# Changes to a minibinder against a bacterial cold-shock protein

The target is a bacterial cold-shock protein.

Target sequence: MVVGKVKWFNESKGYGFIQQEENERDIFVHYSDIEGDGFRTLNEGDSVEFEPIEGPKGLQAKNVRKV

Starting binder: SDYYVYKRILPVLKDLLEDIREAVKDDKKVVKEVEDMIDFVKQIADKPPTKADINKILSFQDKIRPVLIKYNRPDLVKDVDNVKSVLVKQ

Computed backbone of the complex, before any changes:
Amino acid sequence: MVVGKVKWFNESKGYGFIQQEENERDIFVHYSDIEGDGFRTLNEGDSVEFEPIEGPKGLQAKNVRKV
Amino acid sequence: SDYYVYKRILPVLKDLLEDIREAVKDDKKVVKEVEDMIDFVKQIADKPPTKADINKILSFQDKIRPVLIKYNRPDLVKDVDNVKSVLVKQ
Repeated sequence: MVVGKVKWFNESKGYGFIQQEENERDIFVHYSDIEGDGFRTLNEGDSVEFEPIEGPKGLQAKNVRKV
Repeated sequence: SDYYVYKRILPVLKDLLEDIREAVKDDKKVVKEVEDMIDFVKQIADKPPTKADINKILSFQDKIRPVLIKYNRPDLVKDVDNVKSVLVKQ
């Protein structure tokens, strides 16, 4: 798990980007990878933990949770 | 350049450009420019973009932003700014 801050999240599209703290990389996040029972959304500036996963579509955040 | 970031942001940009095309459909010159940028993004999607490719996208975003303000589309202005924030190396 790594930490970052939400750069932006588009609620109507269901995706956004998190800037990873250590390396300042921008990591894509889809709403389905946000953990929680109710809201699957993020706000600009939220602090999050996540697992960065490299795949054929590029780098994506998994198991995203607000901290 | 962080190629993995561009692999994710380029499809997002293409989706945004399609929304922009619909919003400006009354201006055939602007529509043509948007369509040319859509085609360009599709052309570069399968390989690492060059600095020139990124600069072409950023230059287009700077031109289209005031057009979207004229069309009273602050939602699309926000989307342009969001995509730009990932394309510029911060």

None of these binders has been made or assayed, and all structures and binding effects are computed predictions.

## 1. Y4D+N82L+S85Q

Binder Y4, in helix 1, grazes target G58 and L59. In helix 4, N82 packs against target W8 and forms a backbone hydrogen bond with it, while S85 hydrogen-bonds to target K7 and W8.

In silico, these changes should sharply lower affinity, and the starting design remains the running best. No reliable pose emerges. Disturbing two neighbours of W8 may be responsible, but the effects cannot be separated.

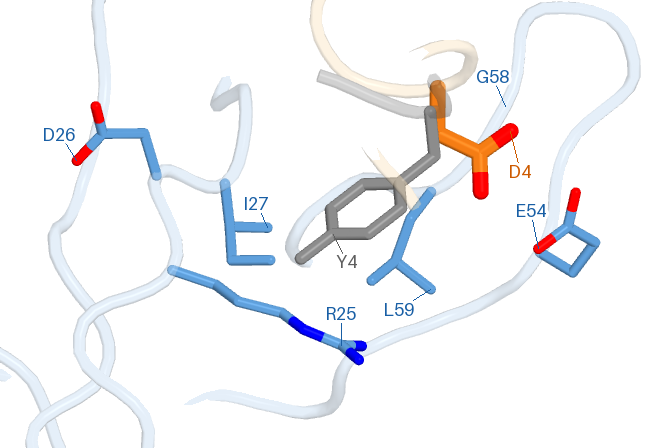
Y4D near target D26, E54, G58 and L59, with the old side chain gray, the new one orange and target residues blue. Only one of the repeated predictions is pictured each time, with dashes for its possible hydrogen bonds; a bond that most other predictions lack is treated as absent in the text.

## 2. Y4W+V83I+Q90Y

Binder Y4 lightly touches target G58 and L59, V83 in helix 4 brushes target W8, and terminal Q90 has no lasting contact.

By the model's account, the combination is a loss for binding and is discarded. W4 packs on target G58, while I83 and Y90 add nothing. Binder K89 gains a salt bridge to target D26, but binder K7 loses target G58, and binder R8 loses packing on target F17 and Q60. The larger ring may displace helix 1.

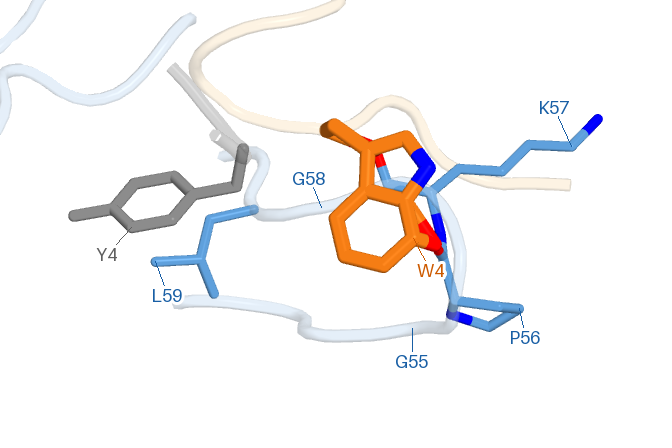
Y4W near target P56, K57, G58 and L59, with the old binder overlaid on the new pose.

## 3. N82D+V86D

Both positions lie in helix 4: binder N82 rests on target W8, and V86 on target W8 and F17.

In the presence of N82D+V86D, predicted binding appears greatly diminished, so neither is kept. The complex cannot be modelled with confidence. Two carboxylates are probably costly to strip of water against aromatic rings, and D86 would also lie near the like-charged target D26.

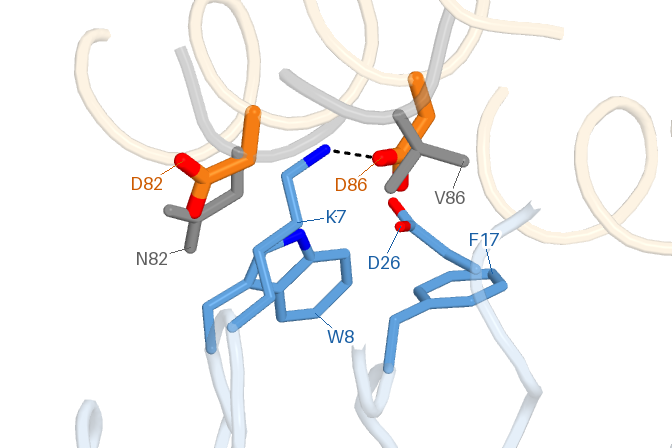
N82D+V86D beside target K7, W8, F17 and D26.

## 4. V12K+N82M+V83Y

Binder V12, in helix 1, packs against target Y15. N82 packs and hydrogen-bonds with target W8, which V83 only skims.

As a result of these changes, computed affinity falls steeply, and the candidate is dropped. Its placement on the target is uncertain. A charge at a hydrophobic contact and extra bulk beside W8 are both plausible causes.

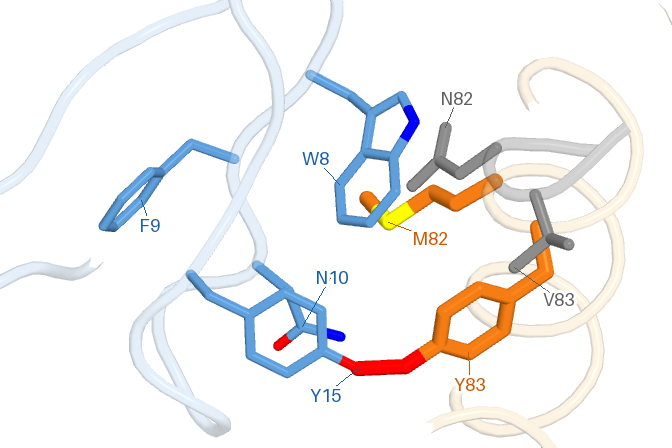
N82M+V83Y near target W8, F9, N10 and Y15.

## 5. L16N

Binder L16, in helix 1, makes no persistent target contact.

In silico, L16N should leave affinity about the same, and the starting design stays. N16 hydrogen-bonds to target K13, while binder K7 loses its hydrogen bond to the backbone of target P56. The two effects may cancel.

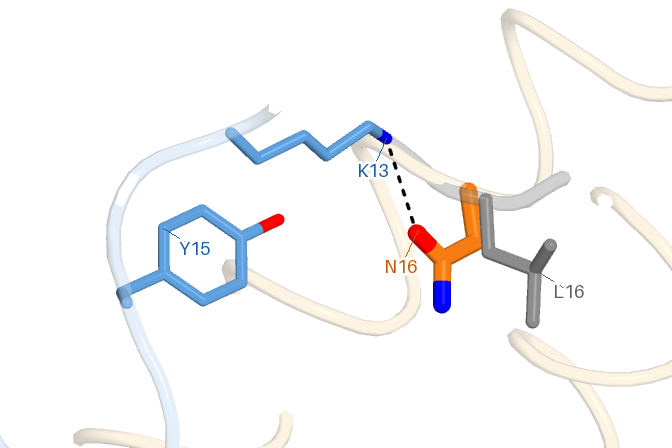
L16N beside target K13 and Y15.

## 6. K78N+N82T

In helix 4, binder K78 forms a salt bridge with target E44, and N82 lies against target W8.

The model reads this pair as a large loss for binding, and it is rejected. No dependable pose is found. N78 cannot form the salt bridge, and branched threonine may fit poorly against W8, but neither change is tested alone.

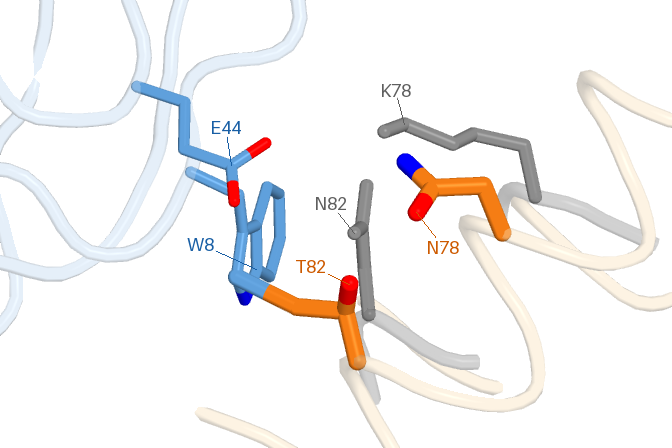
K78N+N82T with target W8 and E44.

## 7. D53N+Q61L

Binder D53 and Q61 sit in helix 3, and neither contacts the target consistently.

With D53N+Q61L present, modelled binding appears enhanced, and this candidate becomes the running best. The new residues also stay off the interface. Binder V86 and K89 gain packing on target D26, while binder R8 loses its contacts with target F17 and Q60. These shifts do not clearly explain the gain, which may arise indirectly through the binder's fold.

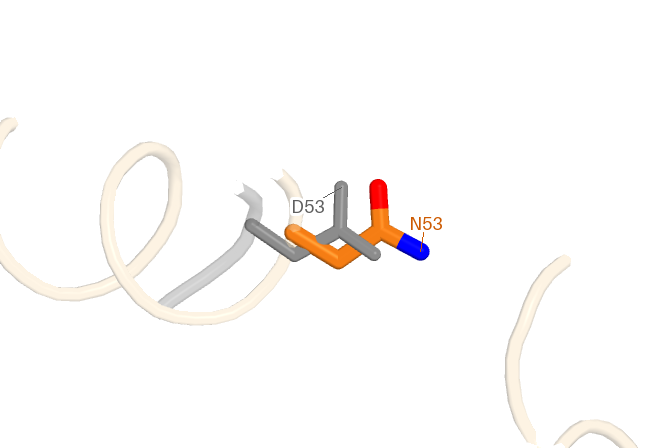
D53N, with no target residue close enough to be drawn.

## 8. R8A

In the running best, binder R8 extends from helix 1 to pack against target F28, K57 and G58.

As a result of R8A, predicted affinity increases, and the change is carried forward. A8 only grazes target F17, F28 and residues 57–59, while binder K7 gains packing on target P56. A small, neutral side chain probably lets helix 1 settle against this loop and avoids placing a positive charge beside target K57.

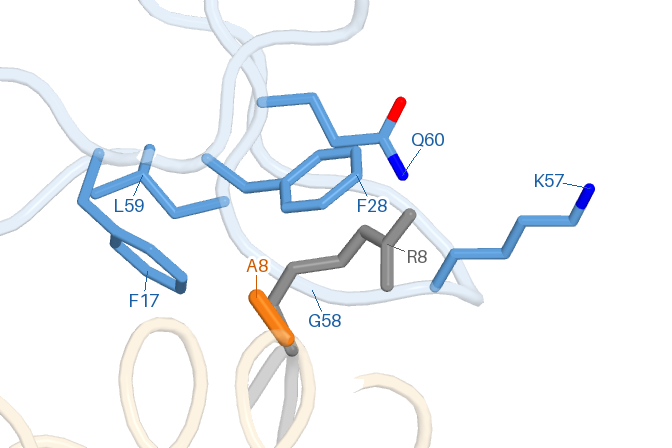
R8A among target F17, F28, K57, G58, L59 and Q60.

## 9. I9A+K14Y+L16N

All three positions are in helix 1. Binder I9 packs on target F17, whereas K14 and L16 have no regular target partner.

In silico, the trio should raise affinity, and it joins the running best. A9 just reaches target F17, N16 just reaches target Y15, and Y14 makes no stable contact. L16N alone was about neutral in the starting design. Less bulk over F17 may help, but the contacts do not identify the source of the gain.

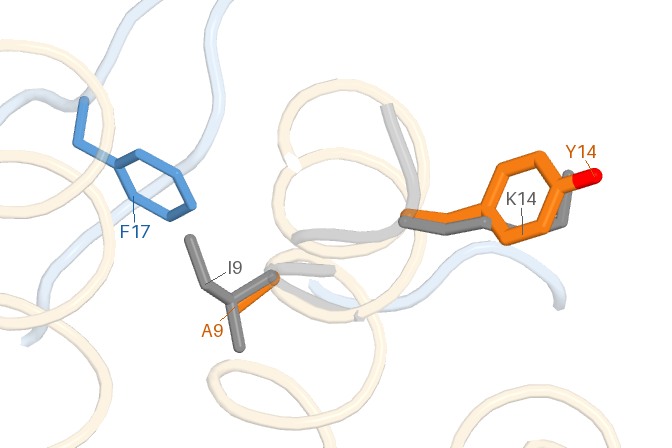
I9A+K14Y, with target F17.

## 10. D2E+V5L

Binder D2, in the N-terminal loop, forms a salt bridge with target R25. V5, in helix 1, packs against target D26.

In the model's view, the pair is a major loss for binding and is not retained. E2 loses the salt bridge, and L5 hardly touches D26. Binder A8 gains a backbone hydrogen bond with target K57, but binder Y4 loses its own with target L59, along with packing on target E54 and G58. The longer side chains may shift the start of helix 1.

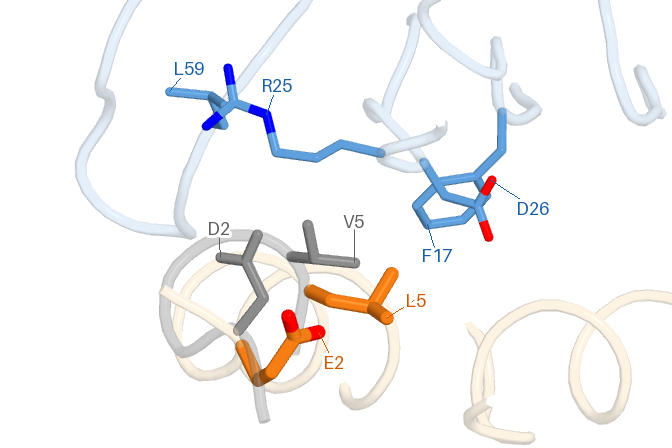
D2E+V5L near target F17, R25, D26 and L59.

## 11. S85A+V86I

In helix 4, binder S85 has a backbone hydrogen bond with target K7, and V86 packs on target F17 and D26.

In the presence of S85A+V86I, predicted binding appears essentially unaffected, so the running best stands. A85 keeps the hydrogen bond, suggesting that the serine hydroxyl is dispensable. I86 retains both contacts and adds target K7, with no evident net benefit.

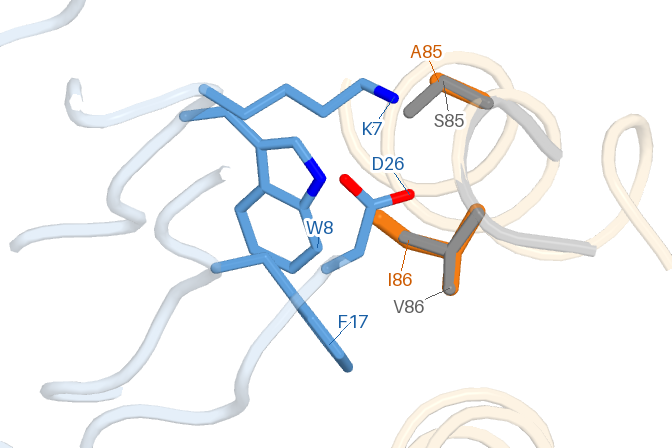
S85A+V86I beside target K7, W8, F17 and D26.

## 12. A8H

Binder A8, in helix 1, lies against target G58.

As a result of A8H, computed affinity decreases, and alanine is kept. H8 packs on target F17, F28, K57 and Q60 and hydrogen-bonds to the backbone of target L59. However, binder Y4 loses its backbone bond with L59, and binder K7 its bond to target P56. As with arginine, a larger side chain here seems to make contacts at the expense of its neighbours' fit.

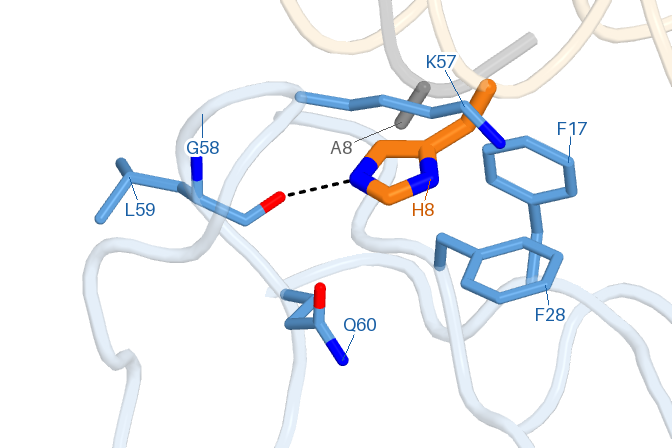
A8H among target F17, F28, K57, G58, L59 and Q60.

## 13. D2E

Binder D2 pairs with target R25 from the N-terminal loop.

In silico, D2E should lower affinity, and aspartate stays. The salt bridge disappears although the charge is conserved, and binder A8 loses its packing on target G58. The extra methylene probably misplaces the carboxylate. The loss is smaller than in candidate 10, implying that V5L added to the cost there.

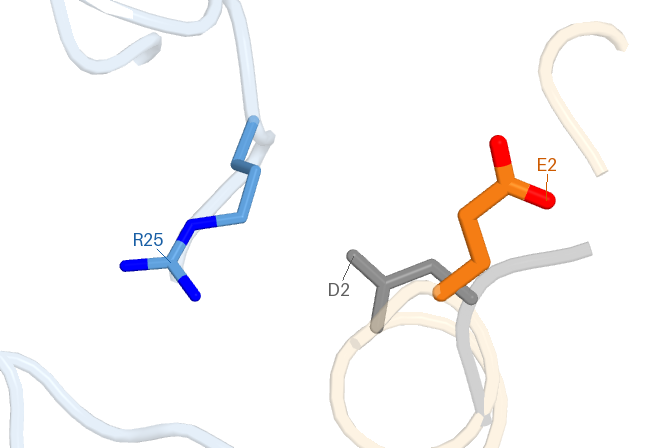
D2E and target R25.

## 14. K56R

Binder K56, in helix 3, has no sustained contact with the target.

The model treats K56R as making little difference to binding, and it is not adopted. R56 likewise makes no contact, as expected for an exchange of like charges away from the interface.

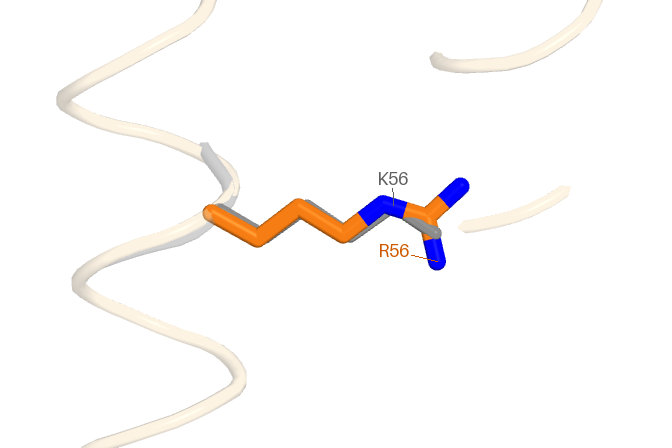
K56R, with no target residue near enough to show.

## 15. D2L+V12I+K89R

Binder D2 pairs with target R25, and V12 packs on target Y15 and F28. K89, in helix 4, forms a salt bridge with target D26 and a hydrogen bond to the backbone of target E24, despite lying near the like-charged target K7.

With these changes, modelled binding appears much diminished, and the running best is unchanged. I12 adds target F17, but L2 and R89 hold no contacts, and binder Y4 loses its backbone bond with target L59. Losing two salt bridges likely outweighs the added packing.

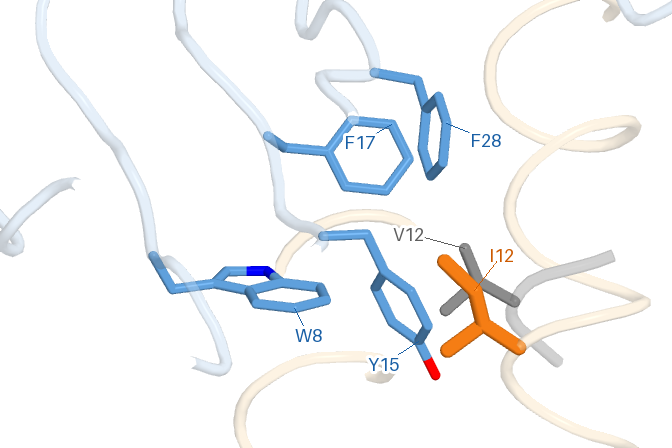
V12I among target W8, Y15, F17 and F28.

## 16. D15S+V83L+V86F

Binder D15, in helix 1, forms a salt bridge with target K13 and a hydrogen bond with target Y15. V83 brushes target W8, and V86 packs on target F17 and D26.

As a result of this set, predicted affinity drops markedly, and it is discarded. The model gives no trustworthy pose. Serine removes the charge facing K13, and phenylalanine may be too large for position 86; either could contribute.

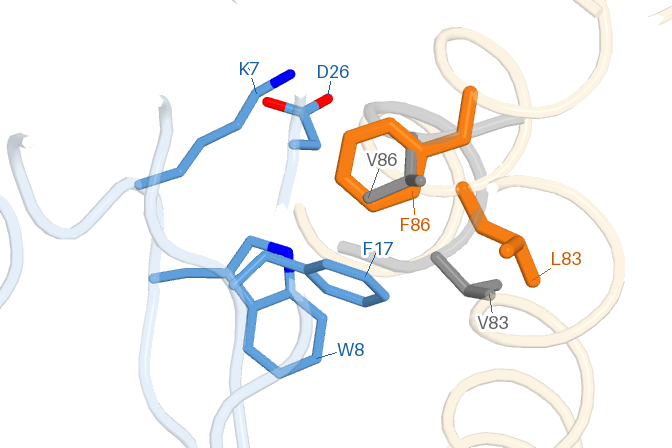
V83L+V86F near target K7, W8, F17 and D26.

## 17. V12I+N16A

In helix 1, binder V12 packs against target Y15 and F28, and N16 lightly touches Y15.

In silico, the pair should substantially lower affinity, and it is not kept. I12 adds target W8, while A16 has no lasting contact. Binder K78 regains its salt bridge to target E44, but binder Y4 and K7 lose their hydrogen bonds to target L59 and P56. Isoleucine may push helix 1 out of position, although V12I is never tested alone.

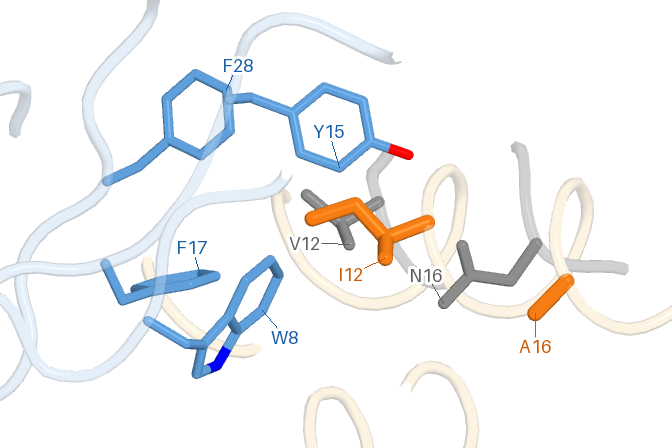
V12I+N16A near target W8, Y15, F17 and F28.

## What the predictions favor

The best design is candidate 9, which carries R8A+I9A+K14Y+L16N+D53N+Q61L. It has a confidently modelled interface and is predicted to bind far better than the starting design.

Final binder: SDYYVYKAALPVLYDNLEDIREAVKDDKKVVKEVEDMIDFVKQIADKPPTKANINKILSFLDKIRPVLIKYNRPDLVKDVDNVKSVLVKQ

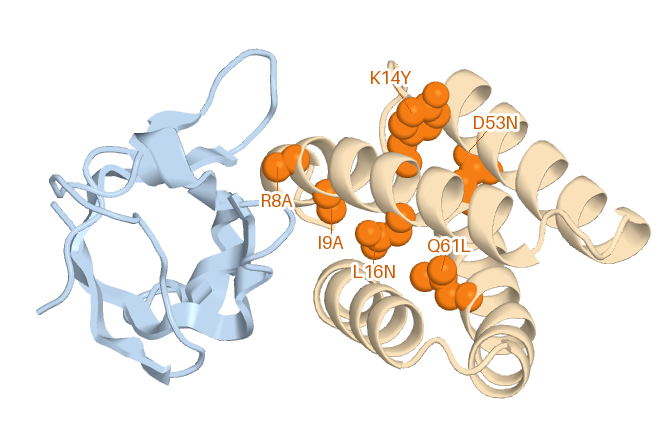
The final complex, with the target pale blue, the binder pale orange and side chains that differ from the start as orange spheres.

The predictions favor compact side chains over the target's aromatic face of W8, Y15, F17 and F28. Binder position 8 does best with alanine, position 12 with valine, and position 86 with valine or isoleucine. N82 is worth preserving against target W8: every candidate replacing it lacks a reliable pose, though each has other changes too.

Backbone hydrogen bonds appear to hold the helices in place, linking binder Y4, K7, N82 and S85 to target L59, P56, W8 and K7, respectively. Around them, the model favors matched charges: binder D2 with target R25, D15 and D19 with target K13, and K89 with target D26. Binder V5 also packs on target D26, and D79 hydrogen-bonds to target N10.

The predictions argue against extra bulk along the contact face of helix 1, new charges on the aromatic patch, and assuming that a like-charged replacement will preserve a salt bridge. Added contacts are a poor trade when they cost the backbone bonds to target P56 and L59.